Scientist: The target is a leucine-rich cell surface protein from Clostridium perfringens: MSNFIDELKIFKDFKYIEKNGKIGIAEYTGTEKYIEIPSYIEEKPVVAVLDISFSSKALTGVKLPDTIISIGSLAFANNNLEDIEFPKNLGFINLKAFENNKLKKVVIPDSVIYIGDSAFQKNSITELTLPHKIEKINVFAFMYNELSEIHIPKNIEKIEVGAFAFNKLVNVSIDNENINIDNLAFSNNKLDIIKVGNRTFNTNATNENFVYKFY

The starting design is a 93-residue minibinder: SAEKDFIDKIFALTKAIDEKDAKATKKLAKEVKDAFKKYSKEMKDEKKKEDMRKIVNTILDYVLDNIDDDKTTDAEWKEVTKLVGILMFLAIT

Predicted starting complex, target first:
């Protein structure tokens, strides 16, 4: 591994890589459970937390600097995060980035153009704001949460397999009348009313019934 | 765009690695290399282009050489995850 890439540099409890004047945090080596990720190392901006960099560190809080544009795969997976404030220029939340945490309120900024598979799977999310620029909600992205309602913005054209499965959804509101909903996208919920554009569907649904789409 | 296709292929490769699907991982590693070749023809920063070519080839050749149908260890999957994360970092910076 290290034979192919320059050795990781160290700043405080962070191992990092620098390329083209930009910093990616590769590993957290400290023991603090609330951490503040630096905005700059050697006057170069920290623009990414890399894959698995903070995974399984029993973190209870993290402050992301405004310089971050990418959160890597499993970067914060398997922690105890209850809150997260996303930086205003964030572009990417990758595969399983926040899987298995305790997040409750998640406001994803409109700068985000990618939310990976299972990115927020197995949290405690009761309040979710989706970004308006993404075109689809990926596989299992919000599976195993605590949502009772959700609003799906107009730019979203597809909701992938299991994206909202195993929540507590009663009401779903979808702005895009041409939405494509995959099987199991809303499975294992308590759906009563689904609004798509100006149309209203009463499902009489058990947790499984929405799998076959709209009536 | 060639750039978007390159990035999308890296996302797909990351998913295959997470699933520990050796066949898909090797196929997608080759597809990422091909997508980079197409994207690189549009790149104007020659230093970035050359740096990326070296790292793309090094990482993806490592994936192709070390991912095996039934012998890849959890440590090797973790290593490949880290390497492909570096590739994504380069793609977005």
């Amino acid at each position: 591994m290290s034979n192919f890439i320059d050795e990781l540099k160290i700043f405080k409890d962070f191992k990092y890589i620098e390329k083209n004047g930009k910093i990616g945090i590769a590993e957290y080596t400290g023991t603090e459970k609330y951490i503040e990720i630096p905005s700059y190392i050697e006057e170069k901006p920290v623009v990414a937390v890399l894959d698995i960099s903070f995974s399984s560190k029993a973190l209870t809080g993290v402050k992301l600097p405004d310089t971050i544009i990418s959160i890597g795969s499993l970067a914060f997976a398997n922690n105890n995060l209850e809150d997260i404030e996303f930086p205003k220029n964030l572009g990417f939340i990758n595969l399983k980035a926040f899987e298995n945490n305790k997040l409750k309120k998640v406001v994803i900024p409109d700068s985000v153009i990618y939310i990976g598979d299972s990115a927020f799977q197995k949290n405690s999310i009761t309040e979710l704001t989706l970004p308006h620029k993404i075109e689809k909600i990926n596989v299992f992205a919000f599976m195993y949460n605590e949502l009772s309602e959700i609003h799906i913005p107009k730019n979203i054209e597809k909701i992938e397999v299991g994206a909202f499965a195993f929540n507590k959804l009663v009401n779903v509101s979808i702005d895009n009348e041409n939405i494509n909903i995959d099987n199991l996208a809303f499975s294992n919920n308590k759906l009563d009313i689904i609004k798509v554009g100006n149309r209203t569907f009463n499902t009489n649904a058990t947790n499984e019934n929405f799998v076959y789409k709209f009536y | 765009s060639a750039e978007k296709d390159f990035i999308d292929k890296i996302f797909a490769l990351t998913k295959a690695i997470d699933e520990k699907d050796a066949k898909a991982t090797k196929k997608l590693a080759k597809e990422v290399k091909d997508a980079f070749k197409k994207y690189s023809k549009e790149m104007k920063d020659e230093k970035k282009k050359e740096d990326m070519r070296k790292i793309v080839n090094t990482i993806l050749d490592y994936v192709l050489d070390n991912i095996d149908d039934d012998k890849t260890t959890d440590a090797e999957w973790k290593e490949v995850t880290k390497l492909v994360g570096i590739l994504m970092f380069l793609a977005i910076t």

How does it sit on the target?

Colleague: All structures and binding effects here are computed, not measured. In binder helix 4, F89 rests on a hydrophobic patch of target I17, I23, G24, A48 and L50, while K78 and K82 lie against target I52. In helix 1, F11 meets target F92, N94 and Y114, and K15 and D18 form salt bridges with target D117 and K96, respectively. Helix 3 touches target F4, and the binder's terminal T93 reaches target K22.

Scientist: How does a mutant with I55T and G85E compare with this parent?

Colleague: It probably falls far short, and no reliable bound arrangement emerges. In the parent, I55 in helix 3 grazes target K19, and G85 in helix 4 grazes target L50 and D51. Glutamate may crowd that spot and repel the aspartate, but the two effects cannot be separated.

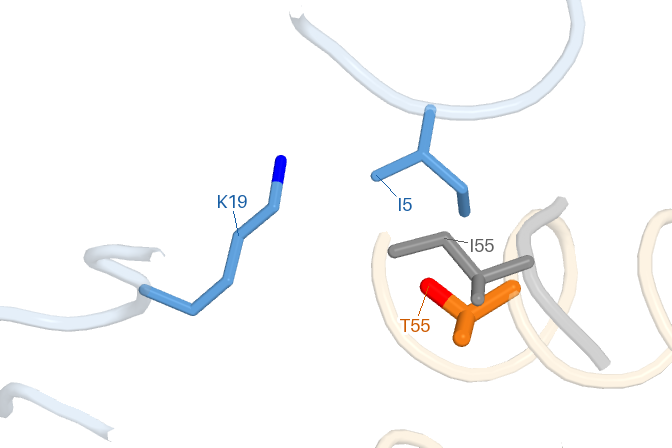
I55T laid onto the parent's pose, with the old side chain gray, the new one orange and target I5 and K19 blue. The close-ups each come from a single predicted structure, whose polar contacts are dashed; the text counts only contacts that most of the models share.

Scientist: Does the binder attach better after K78Q and K82W?

Colleague: No, it is predicted to attach far less well. Both lysines lean on target I52, whereas the mutant cannot be placed with confidence. Lost positive charge or the bulk of tryptophan could be responsible.

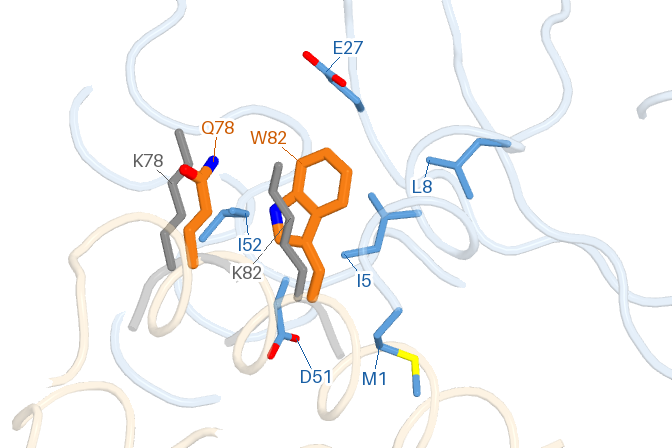
K78Q and K82W with nearby target residues, including E27, D51 and I52.

Scientist: Does the K78R mutant bind more tightly?

Colleague: No, predicted binding is essentially unchanged, so the parent stays. Arginine lies against target I52 as lysine does, suggesting that either long, positive side chain serves.

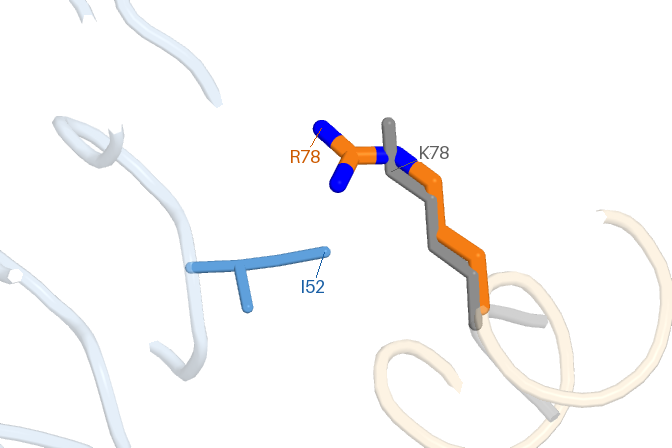
K78R beside target I52.

Scientist: How does F89R affect the binder?

Colleague: It probably does far worse than the parent. Phenylalanine covers the patch around target I23 and L50, while the arginine mutant has no dependable placement. Burying a charge among nonpolar side chains is likely too costly.

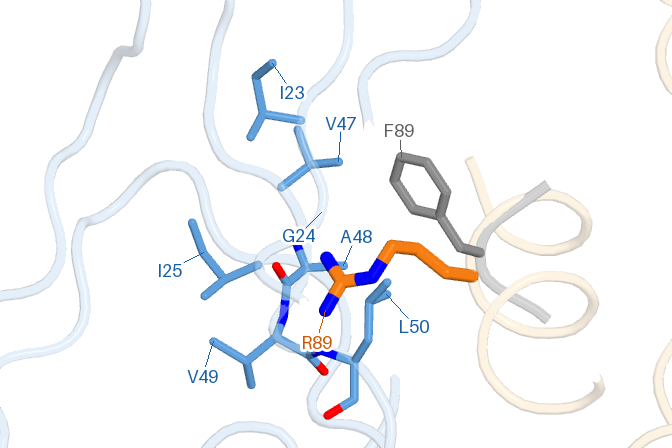
F89R laid onto the parent's pose, near target I23, G24, A48 and L50.

Scientist: Do D18F and E79F together improve attachment?

Colleague: No, modelled attachment is much weaker. Binder F18 touches target L74 and K96 but cannot keep the salt bridge to K96. In helix 4, position 79 goes from skimming target M1 to resting on I5, and binder I55 gains target F4. The added nonpolar contacts may not repay the lost charge pair, though neither replacement is isolated.

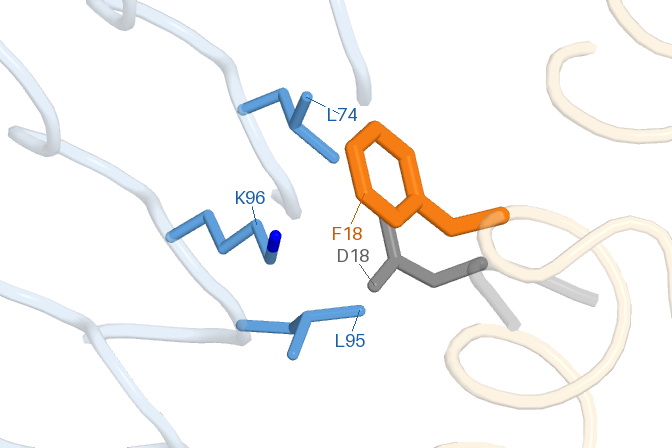
D18F with target L74, L95 and K96.

Scientist: Is binding tighter with T81K?

Colleague: No, it is predicted to be weaker. Threonine in helix 4 only brushes target D51 and I52; lysine brushes those and L74, without forming a salt bridge. Binder T58 also gains target M1. Perhaps the lysine is partly shielded from water without a compensating partner.

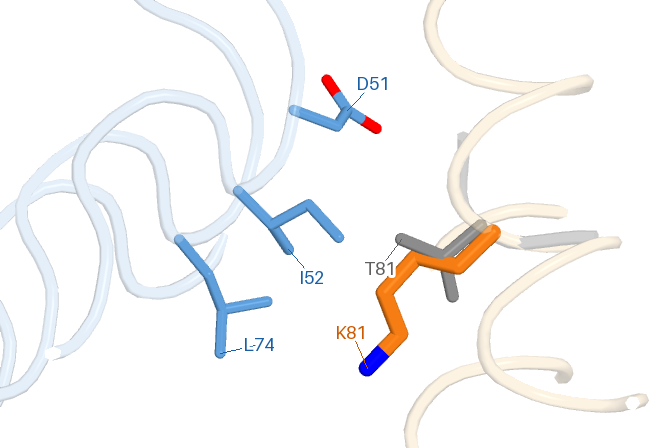
T81K with target D51, I52 and L74.

Scientist: How does F11M compare with the parent?

Colleague: It probably outperforms it, and becomes the new parent. Methionine keeps the contacts with target F92 and Y114 and gives up N94. Its flexible chain may fit these aromatic rings more comfortably than a rigid phenylalanine.

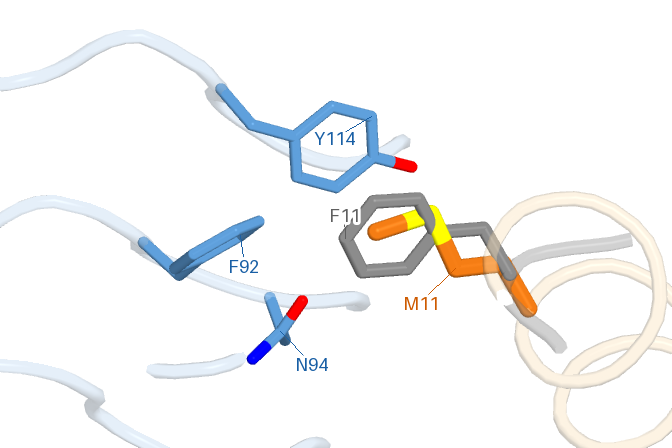
F11M with target F92, N94 and Y114.

Scientist: Does the binder attach better with D18S and D51E?

Colleague: No, it is expected to attach less well. Serine hydrogen-bonds to target K96 but loses the salt bridge and the L95 contact. The binder's own D51, in helix 3, pairs with target K19, which glutamate hardly touches. Elsewhere, binder M11 loses target F92, while binder K15 gains target L95 and binder T93 gains a backbone hydrogen bond to target N20. The lost salt bridges plausibly outweigh those gains, though their separate costs are unknown.

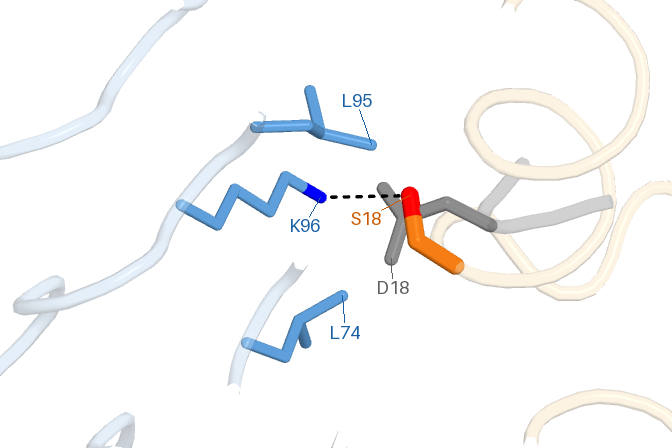
D18S with target L74, L95 and K96.

Scientist: Does the T93I mutant bind more tightly?

Colleague: Yes, it is predicted to, and it is carried forward with F11M. At the binder's tail, isoleucine keeps the contact with target K22 and adds K19. Lysines have long hydrocarbon stems, which likely suit a larger nonpolar neighbour.

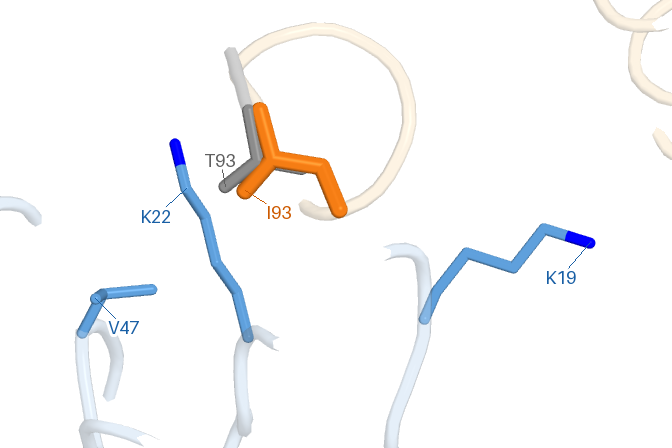
T93I with target K19, K22 and V47.

Scientist: What is the effect of T58E?

Colleague: It probably matches the parent, and is not kept. This helix 3 residue touches target M1 in the current parent and F4 as glutamate, apparently an even trade.

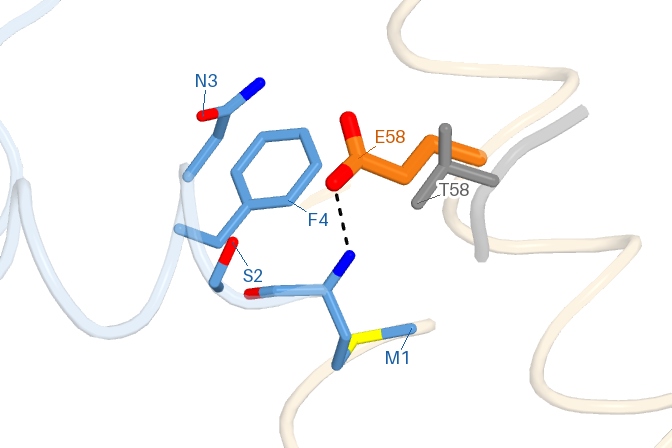
T58E with target M1, S2, N3 and F4.

Scientist: Is attachment better after I55F and F89Y?

Colleague: No, computed attachment is far weaker. Position 55 rests on target F4 before and after. Tyrosine keeps most of the hydrophobic patch, exchanges target I23 for V47, and hydrogen-bonds to the backbone of target K22 and G24. These contacts do not explain the drop; burying the hydroxyl or crowding at 55 might.

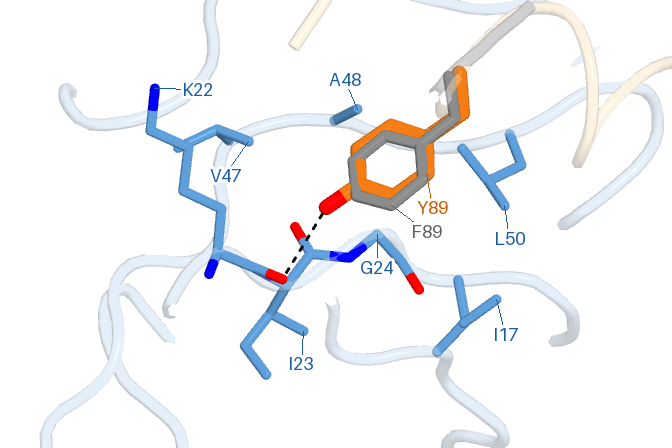
F89Y among target I17, K22, I23, G24, V47, A48 and L50.

Scientist: Does I55L tighten binding?

Colleague: No, modelled binding is essentially the same, so isoleucine stays. Both side chains lie against target F4, and their similar size and hydrophobicity seem to make them interchangeable.

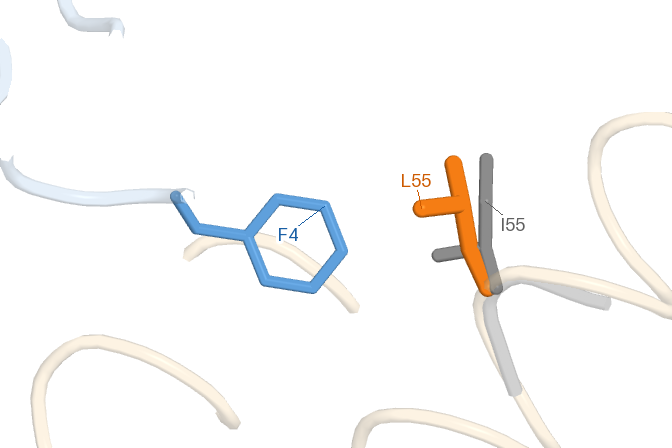
I55L beside target F4.

Scientist: How does a mutant with E3Q and M88F fare?

Colleague: It probably outperforms the parent, and both replacements are kept. Position 3 in helix 1 has no lasting target contact either way. Nor does M88 in helix 4, but phenylalanine there reaches target F92 and N94. Binder K48 and I92 also gain target N20 and I69, respectively, while binder K82 loses a salt bridge with target E27. The new ring offers a plausible explanation, but its effect cannot be separated from that of E3Q.

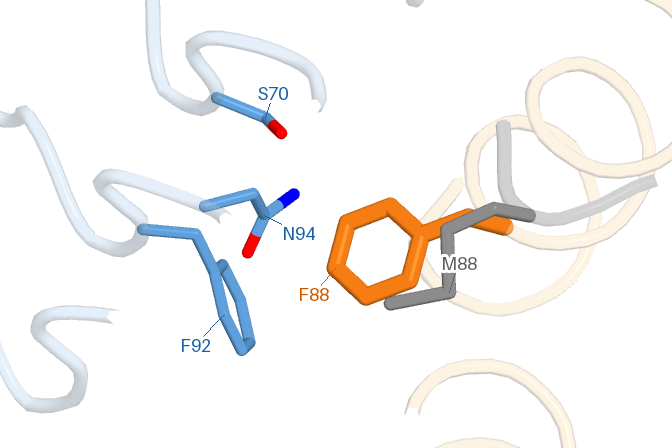
M88F with target S70, F92 and N94.

Scientist: Does the binder attach better after T81I?

Colleague: No, it is predicted to attach about as before, and threonine stays. In this parent, T81 already rests on target I52. Isoleucine does the same, so its extra hydrophobic surface seems to add little.

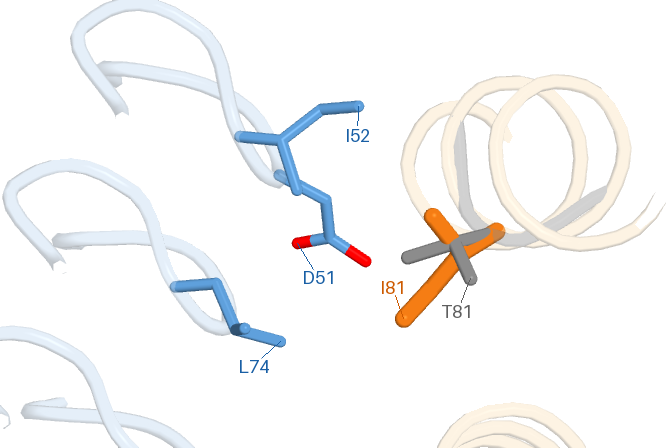
T81I with target D51, I52 and L74.

Scientist: Does the T58D mutant bind more tightly?

Colleague: No, expected binding is essentially unchanged, and the parent stands. Neither threonine nor aspartate holds a consistent target contact here, which may be why the added charge matters little.

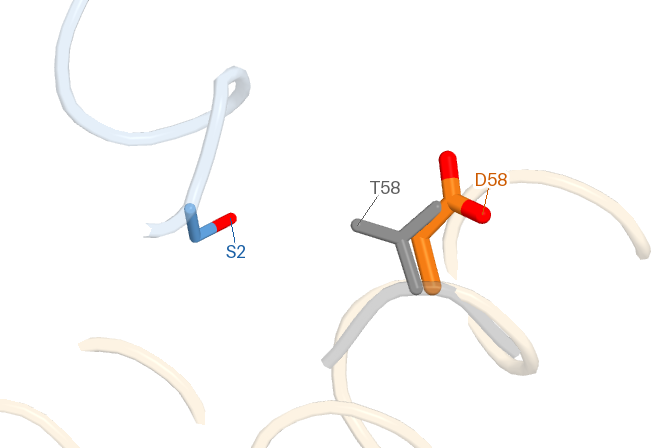
T58D with target S2.

Scientist: Which design comes out best overall?

Colleague: The one carrying E3Q, F11M, M88F and T93I. It is predicted to bind far better than the start, with a confidently modelled interface. Its sequence is: SAQKDFIDKIMALTKAIDEKDAKATKKLAKEVKDAFKKYSKEMKDEKKKEDMRKIVNTILDYVLDNIDDDKTTDAEWKEVTKLVGILFFLAII

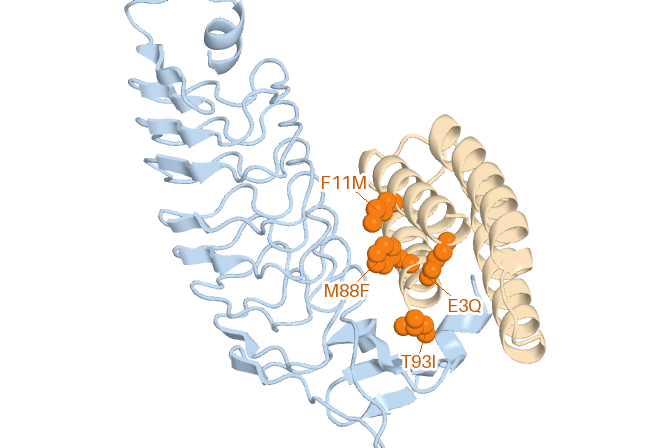
The final complex, with the target pale blue, the binder pale orange and the side chains that differ from the start as orange spheres.

Scientist: What does this target want from a binder?

Colleague: The predictions favor a nonpolar centre, with binder F89 on the patch around target I23 and L50. Around target F92, they favor flexible methionine at 11, alongside binder I92 and possibly an aromatic ring at 88. At 93, they prefer isoleucine to threonine against target K19 and K22. They also favor keeping the charge pairs of binder D18 with target K96 and perhaps binder D51 with target K19, though that evidence comes from double replacements. Binder K15 still pairs with target D117 in the best design.

There is latitude for leucine at 55, an acidic residue at 58, arginine at 78 and isoleucine at 81, without predicted gain. The predictions argue against arginine at 89 and lysine at 81, and against the combinations I55T with G85E, K78Q with K82W, and I55F with F89Y. They also disfavor giving up salt bridges for extra packing: a new contact seems to help only when its chemistry fits and it costs little elsewhere.